# Reading a binder interface on a DUF2505 protein

A methionine in a loop marks one edge of a largely hydrophobic site on the DUF2505 domain-containing protein from *Actinobaculum suis*. The binder is a helical miniprotein of 86 residues. All structures here are predictions, and every outcome is computed from them rather than measured.

Target: MQISHTYTVEAEPAAVLDALLSTELNTARMEKFSISDYEFNTDGAQATLDITVAADRLPKTVGKLLRSGAQATLTMRREDDVVHLEVSTKVPVKVELTLRVAPQVDGTTSAVQATGEVSVNMPLIGSKIEDAVSQRAARALESDAALIAKVAASK

Starting binder: GKEEEEKRKRFLRLMLELLEALLASDDENDFESFVEILILAGLYNLAYNSKKKNRKHFKKVLEAAKAFFEANGFNVSEFEEVLEEE

Co-folded model of the target and the binder:
């Protein structure tokens, strides 16, 4: 499933790009979602966020089958004005995005163009999951915009 | 065999019906909805790729799916019917 979504961030492009790979933003994201079991590493150009939703947050029988809990890895890599983003899991669900950050006319705000793909390699159900994930990704990107701006302003 | 394949198809159809109901009912909390989708996709994948000779594993996946949908307020009586046929 293809994704194409453009949204506005109330911050300059350089600040948006710095925030996307920052500890401040990624910690704030985890706090927003009440996730306490994660590890974030960054050198400013690349970043990795490893997330575990603990088995005790899942129904007991599900937790036993998914012994590692629900795990996801978010990776980010910055090249100039672009951030390549990938979300991967132990199930056949993968999200790949390219975020291009450009200045708007006023020079104090940015337009972020998110393009990419949701891949669900499952018979019968894959396309329904792809559609649902794609819709939620677009809304999540817009809701993330306010958090990015807040982190950028705190500099 | 053929009987086991028909049980698998019935289970997968029930999973699809419940997934569609879940997706239709949740449009406000994108992260929680995403977590629910990932859990269901994992359960579906485990059920779909279960080896025919591993009936114990298949039954555990059905029980996990039942528990997941019960926790989300769905009727699970059809899952119980499939479990009884095992």
């Amino acid at each position: 499933m293809q994704i194409s979504h453009t949204y506005t961030v109330e911050a300059e492009p350089a600040a948006v790009l710095d925030a996307l790979l920052s500890t401040e933003l990624n910690t704030a994201r985890m706090e927003k979602f009440s996730i306490s079991d994660y590890e974030f590493n960054t050198d400013g150009a690349q970043a990795t966020l490893d997330i575990t939703v603990a088995a005790d947050r899942l129904p007991k029988t599900v937790g036993k089958l998914l012994r590692s809990g629900a795990q996801a890895t978010l990776t980010m890599r910055r090249e100039d004005d672009v951030v390549h983003l990938e979300v991967s899991t132990k199930v056949p669900v993968k999200v790949e995005l390219t975020l291009r950050v450009a200045p708007q006319v006023d020079g104090t705000t940015s337009a972020v163009q998110a393009t990419g793909e949701v891949s669900v390699n499952m018979p019968l159900i894959g396309s329904k999951i792809e559609d649902a994930v794609s819709q939620r990704a677009a809304r999540a990107l817009e809701s993330d915009a306010a958090l990015i701006a807040k982190v950028a302003a705190s500099k | 065999g053929k009987e086991e394949e028909e049980k698998r198809k019935r289970f997968l159809r029930l999973m699809l019906e419940l997934l569609e109901a879940l997706l239709a009912s949740d449009d406000e909390n994108d992260f929680e909805s995403f977590v629910e989708i990932l859990i269901l996709a994992g359960l579906y994948n485990l059920a779909y790729n279960s080896k025919k000779k591993n009936r114990k594993h298949f039954k555990k996946v059905l029980e996990a799916a039942k528990a997941f949908f019960e926790a989300n307020g769905f009727n699970v009586s059809e899952f119980e019917e499939v479990l009884e046929e095992e």

Each variant carries substitutions in the binder and is compared with the reference, the best design up to that point.

## 1. D27E + G42A

The binder's loop residue Asp27 grazes target Arg139, and Gly42 in its second helix grazes target Val91. What does lengthening both do?

The variant comes out ahead in the prediction and becomes the reference. Glu27 makes no lasting contact, while Ala42 meets target Leu66. The added methyl may fill a gap and steady the helix, though neither substitution is tested alone.

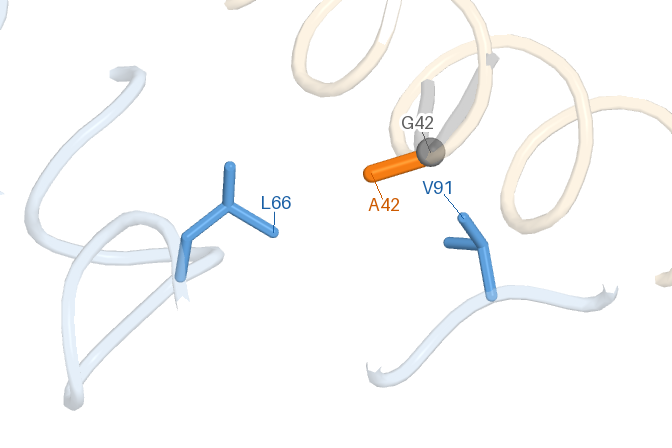
G42A beside target Leu66 and Val91, with the old side chain gray, the new one orange and target residues blue. Only one of the repeated predictions is pictured each time, with dashes for its possible hydrogen bonds; the text follows the consensus of the predictions, so the two can differ.

## 2. L12V + D30E

Leu12 in the binder's first helix has no stable target contact, while binder Asp30 forms a salt bridge with target Arg139. How do a shorter hydrophobe and a longer acid fare?

Together they come out ahead in the prediction, giving a new reference. Val12 touches target Leu124, Glu30 stays against Arg139 without the bridge, and binder Ile37 gains target Ala132. Improved hydrophobic packing may be responsible.

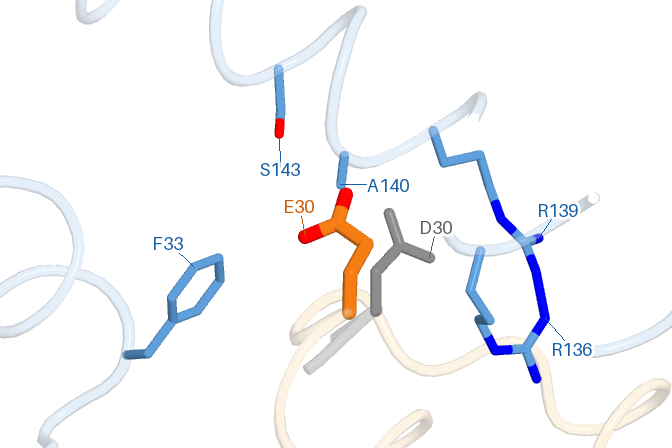
D30E among target Phe33, Arg136, Arg139 and Ala140.

## 3. M15E + L19F

Binder Met15 brushes target Ile125, and binder Leu19 rests on target Lys128 and Ile129. What follows from an acid and an aromatic ring here?

The prediction puts this variant far behind, with no reliable placement on the target, so it is dropped. The ring may crowd the target helix, or the charge may sit poorly near Ile125.

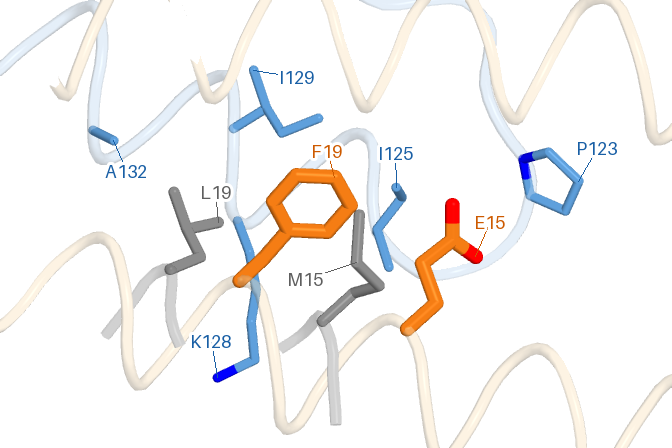
L19F and M15E near target Ile125, Lys128, Ile129 and Ala132.

## 4. L38K + V61T

Binder Leu38 lies against target Thr89 and Val93, and Val61 in the binder's third helix skims target Leu65. What happens when both turn polar?

This pair comes out far behind in the prediction and is discarded. No trustworthy complex emerges. Burying lysine's charge against the target's strands is a plausible cost, though Thr61 may contribute.

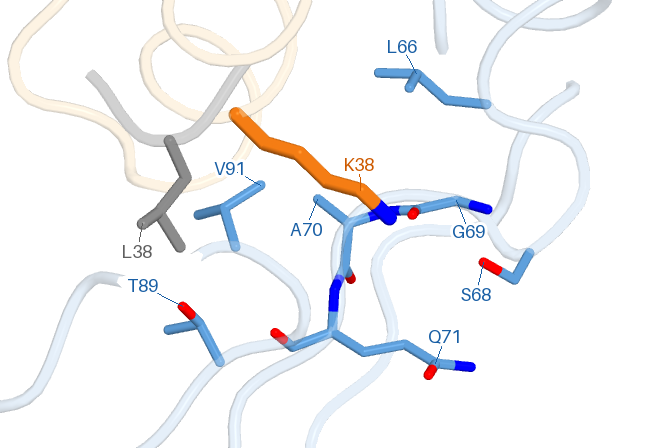
L38K, laid onto the earlier design's pose, near target Leu66, Thr89 and Val91.

## 5. Y44D + Y48H

Binder Tyr44 contacts target Met122 and Ile125 and hydrogen-bonds to the backbone of target Pro123, which binder Tyr48 also touches. What do smaller polar residues do?

The reference stays, as the variant falls far behind in the prediction. Its position on the target is uncertain. The tyrosines probably cover this hydrophobic loop in a way that aspartate and histidine together cannot.

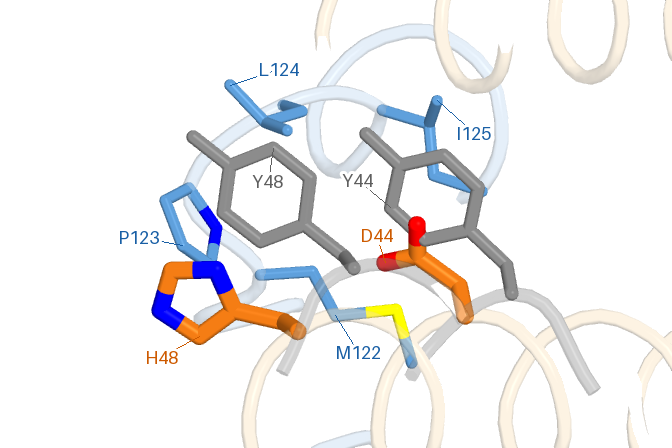
Y44D and Y48H beside target Met122, Pro123, Leu124 and Ile125.

## 6. F31L + N45F

Binder Phe31 nestles among target Phe33, Ile35, Ile51 and Val53, while binder Asn45 grazes target Pro92 and Met122. What is the effect of trading one ring for another elsewhere?

The trade comes out behind in the prediction and is not kept. Leu31 retains only target Phe33, while Phe45 contacts target Val91, Pro92 and Met122. That gain apparently fails to repay an underfilled pocket at position 31.

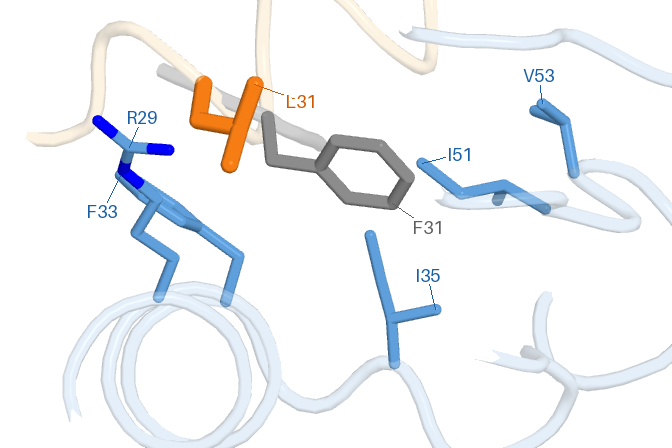
F31L among target Phe33, Ile35, Ile51 and Val53.

## 7. M15L + I37R

Binder Met15 lightly touches target Ile125, and binder Ile37 sits against target Ala132. How do leucine and arginine compare?

They land far behind in the prediction, without a dependable bound arrangement, and are set aside. Arg37 would bring positive charge to a hydrophobic patch near target Arg136, a likelier problem than the conservative Leu15.

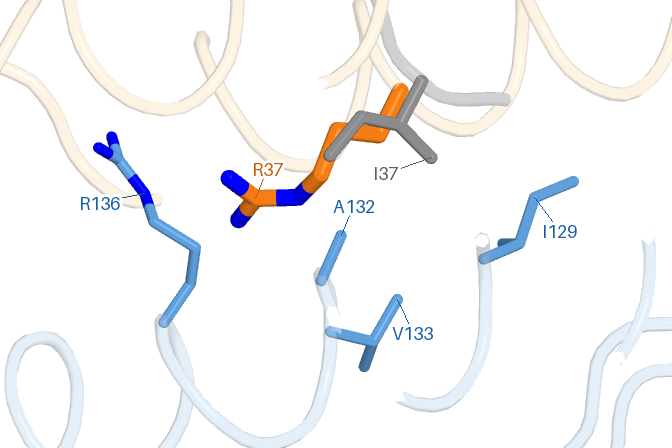
I37R near target Ile129, Ala132, Val133 and Arg136.

## 8. E28D + S33V + N45Q

In the binder, Glu28 has no lasting target contact, Ser33 hydrogen-bonds to target Arg136, and Asn45 skims target Pro92 and Met122. What comes of changing all three?

The trio comes out ahead in the prediction and becomes the reference. Asp28 stays free, Gln45 makes only glancing contacts, and Val33 leans on Arg136. The backbones of binder Leu23 and Ser25 now hydrogen-bond to that arginine, which may outweigh losing the serine's bond and binder Glu20's salt bridge to target Lys128. No single substitution can be credited.

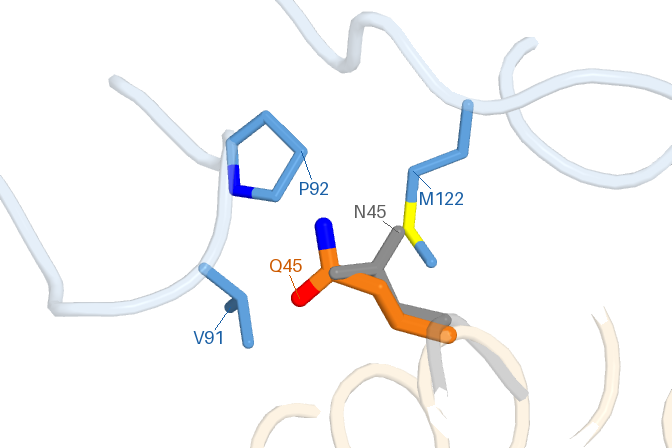
N45Q beside target Val91, Pro92 and Met122.

## 9. L19W

Binder Leu19 contacts target Ile125, Lys128 and Ile129. What does tryptophan do in its place?

It comes out far behind in the prediction, so leucine stays. Trp19 keeps both isoleucines but loses Lys128. Although binder Glu20 regains its salt bridge, binder Ser25 and Asn29 lose hydrogen bonds to target Arg139 and Phe33, respectively. The ring probably shifts the binder, consistent with the earlier Phe19 variant.

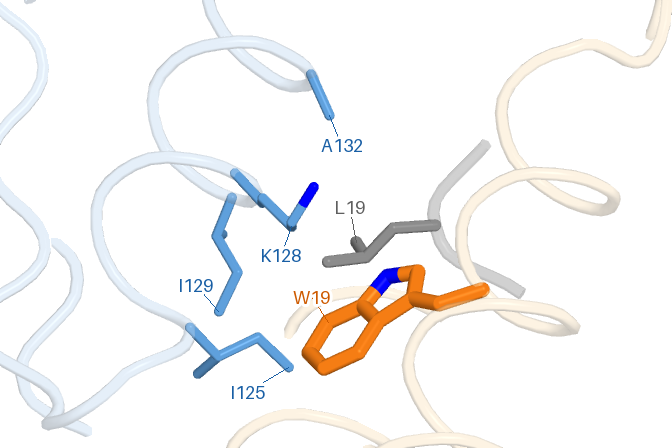
L19W against target Ile125, Lys128, Ile129 and Ala132.

## 10. L43H

Binder Leu43 only brushes target Leu65 and Leu66. How does histidine fare here?

The prediction leaves it far behind, and it is rejected. His43 reaches target Val62, but binder Phe34 loses target Val87 and Thr89, and binder Ile37 loses target Val133. Leucine may help seat the second helix despite its light contacts.

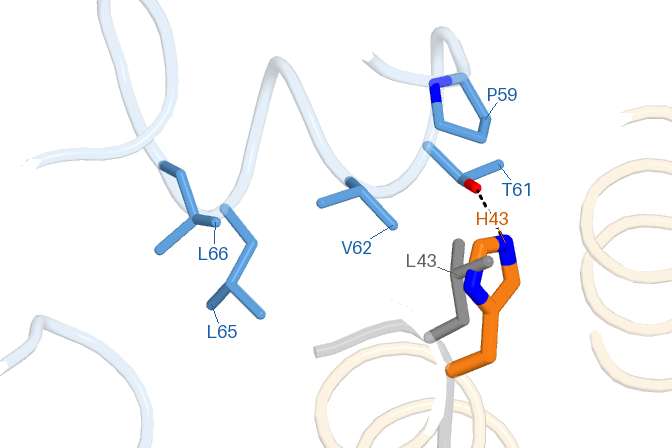
L43H near target Val62, Leu65 and Leu66.

## 11. L23A

Binder Leu23 touches target Gln135, and its backbone hydrogen-bonds to target Arg136. What does trimming it do?

Alanine comes out ahead in the prediction and joins the reference. It keeps the backbone bond and contacts target Ala132 instead of Gln135, suggesting that a small side chain lets the helices fit more snugly.

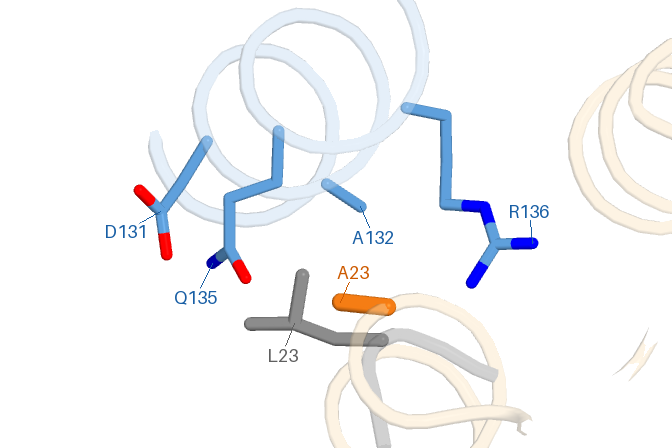
L23A beside target Ala132, Gln135 and Arg136.

## 12. E6R + A41V

Binder Glu6 has no persistent target contact, and binder Ala41 rests on target Met122. How do a charge reversal and added bulk play out?

The variant comes out behind in the prediction, leaving the reference unchanged. Arg6 stays clear of the target. Val41 adds target Val91, Val93 and Ile129, but binder Phe68 loses target Pro59 and Val62. Valine may tilt the binder, although an effect of the charge cannot be excluded.

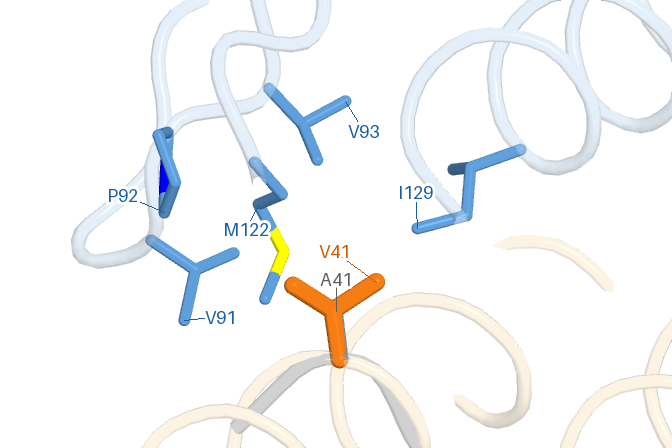
A41V among target Val91, Val93, Met122 and Ile129.

## 13. L16R + I37F

Binder Leu16 contacts target Ile125 and Lys128, and binder Ile37 contacts target Ala132 and Val133. What if both grow?

Far behind in the prediction, this variant is dropped. Arg16 touches target Leu124 and Ile125, Phe37 swaps Ala132 for target Ile129, and binder Leu19 loses target Lys128 and Ile129. Crowding at 37 would also fit the Arg37 variant, though Arg16 might be repelled by Lys128.

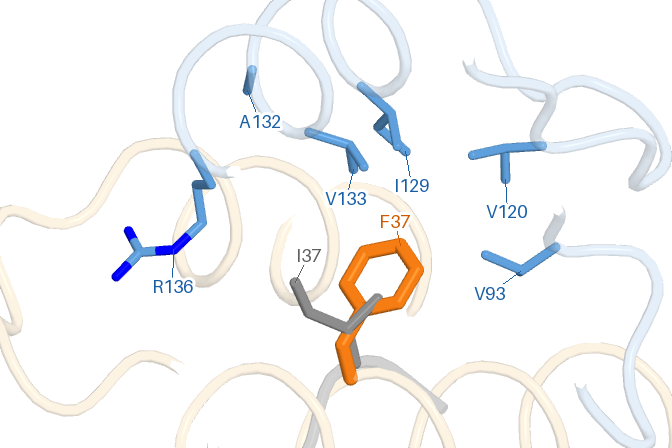
I37F near target Ile129, Ala132, Val133 and Arg136.

## 14. L16T + V61I

Binder Leu16 lies on target Ile125 and Lys128, while binder Val61 grazes target Leu65. What results from shrinking one and enlarging the other?

The two designs come out about level in the prediction, and the reference stays. Thr16 keeps only Lys128, while Ile61 sits more firmly on Leu65. The effects may cancel, or both may be small.

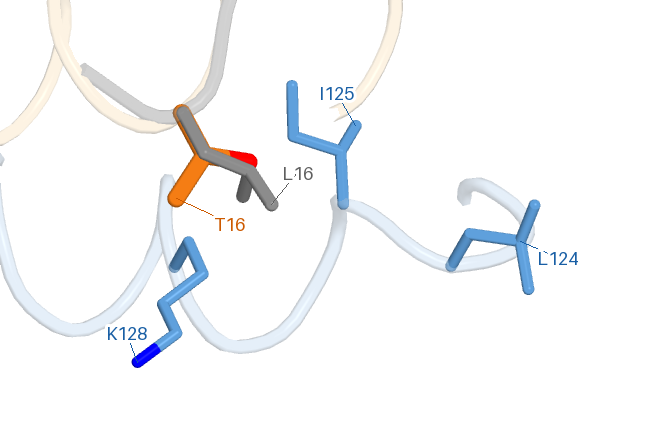
L16T beside target Leu124, Ile125 and Lys128.

## 15. H57K

His57, in the binder's third helix, has only fleeting contact with target Leu65. What does lysine change?

The prediction is essentially a tie, and histidine is retained. Lys57 makes no stable target contact, suggesting a peripheral position.

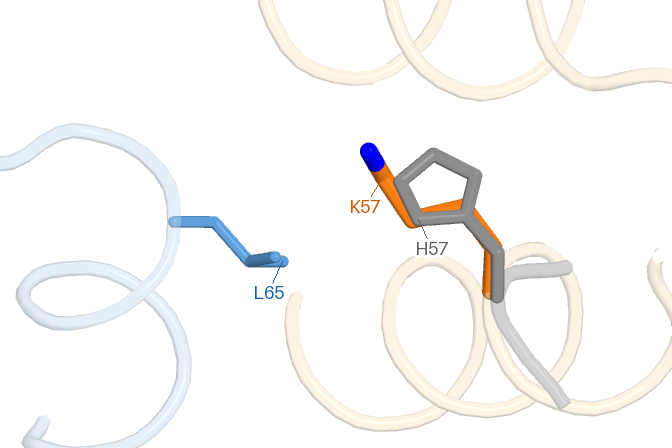
H57K near target Leu65.

## What this target wants

The best design comes from variant 11 and carries L12V + L23A + D27E + E28D + D30E + S33V + G42A + N45Q. It comes out far ahead of the start in the prediction, with a confidently modelled interface.

Final binder: GKEEEEKRKRFVRLMLELLEALAASDEDNEFEVFVEILILAALYQLAYNSKKKNRKHFKKVLEAAKAFFEANGFNVSEFEEVLEEE

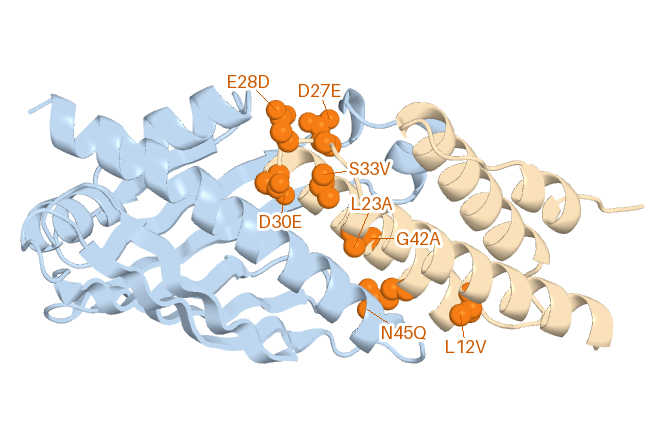
The final complex, with the target pale blue, the binder pale orange and side chains that differ from the start as orange spheres.

The predictions favor a hydrophobic second helix. Binder Phe31 fills the pocket around target Phe33, Phe34 and Leu38 cover the target's strands, and Ile37 meets its Ala132 and Val133. Binder Tyr44 and Tyr48 cover the target's Met122–Pro123 loop. Leucine suits binder positions 19 and 43, and alanine suits 23 and probably 41 and 42.

Target Arg136 and Arg139 supply the polar anchor. In the final model, they form salt bridges with binder Glu30 and hydrogen bonds with the binder's backbone at 25 and 27.

The predictions argue against bulky rings at binder position 19 and histidine at 43. Less directly, since those substitutions come in pairs, they disfavor charge at 37, 38 or 44, a ring at 37 and a smaller residue at 31. Extra local contacts are worth little when they unseat the rest of the interface.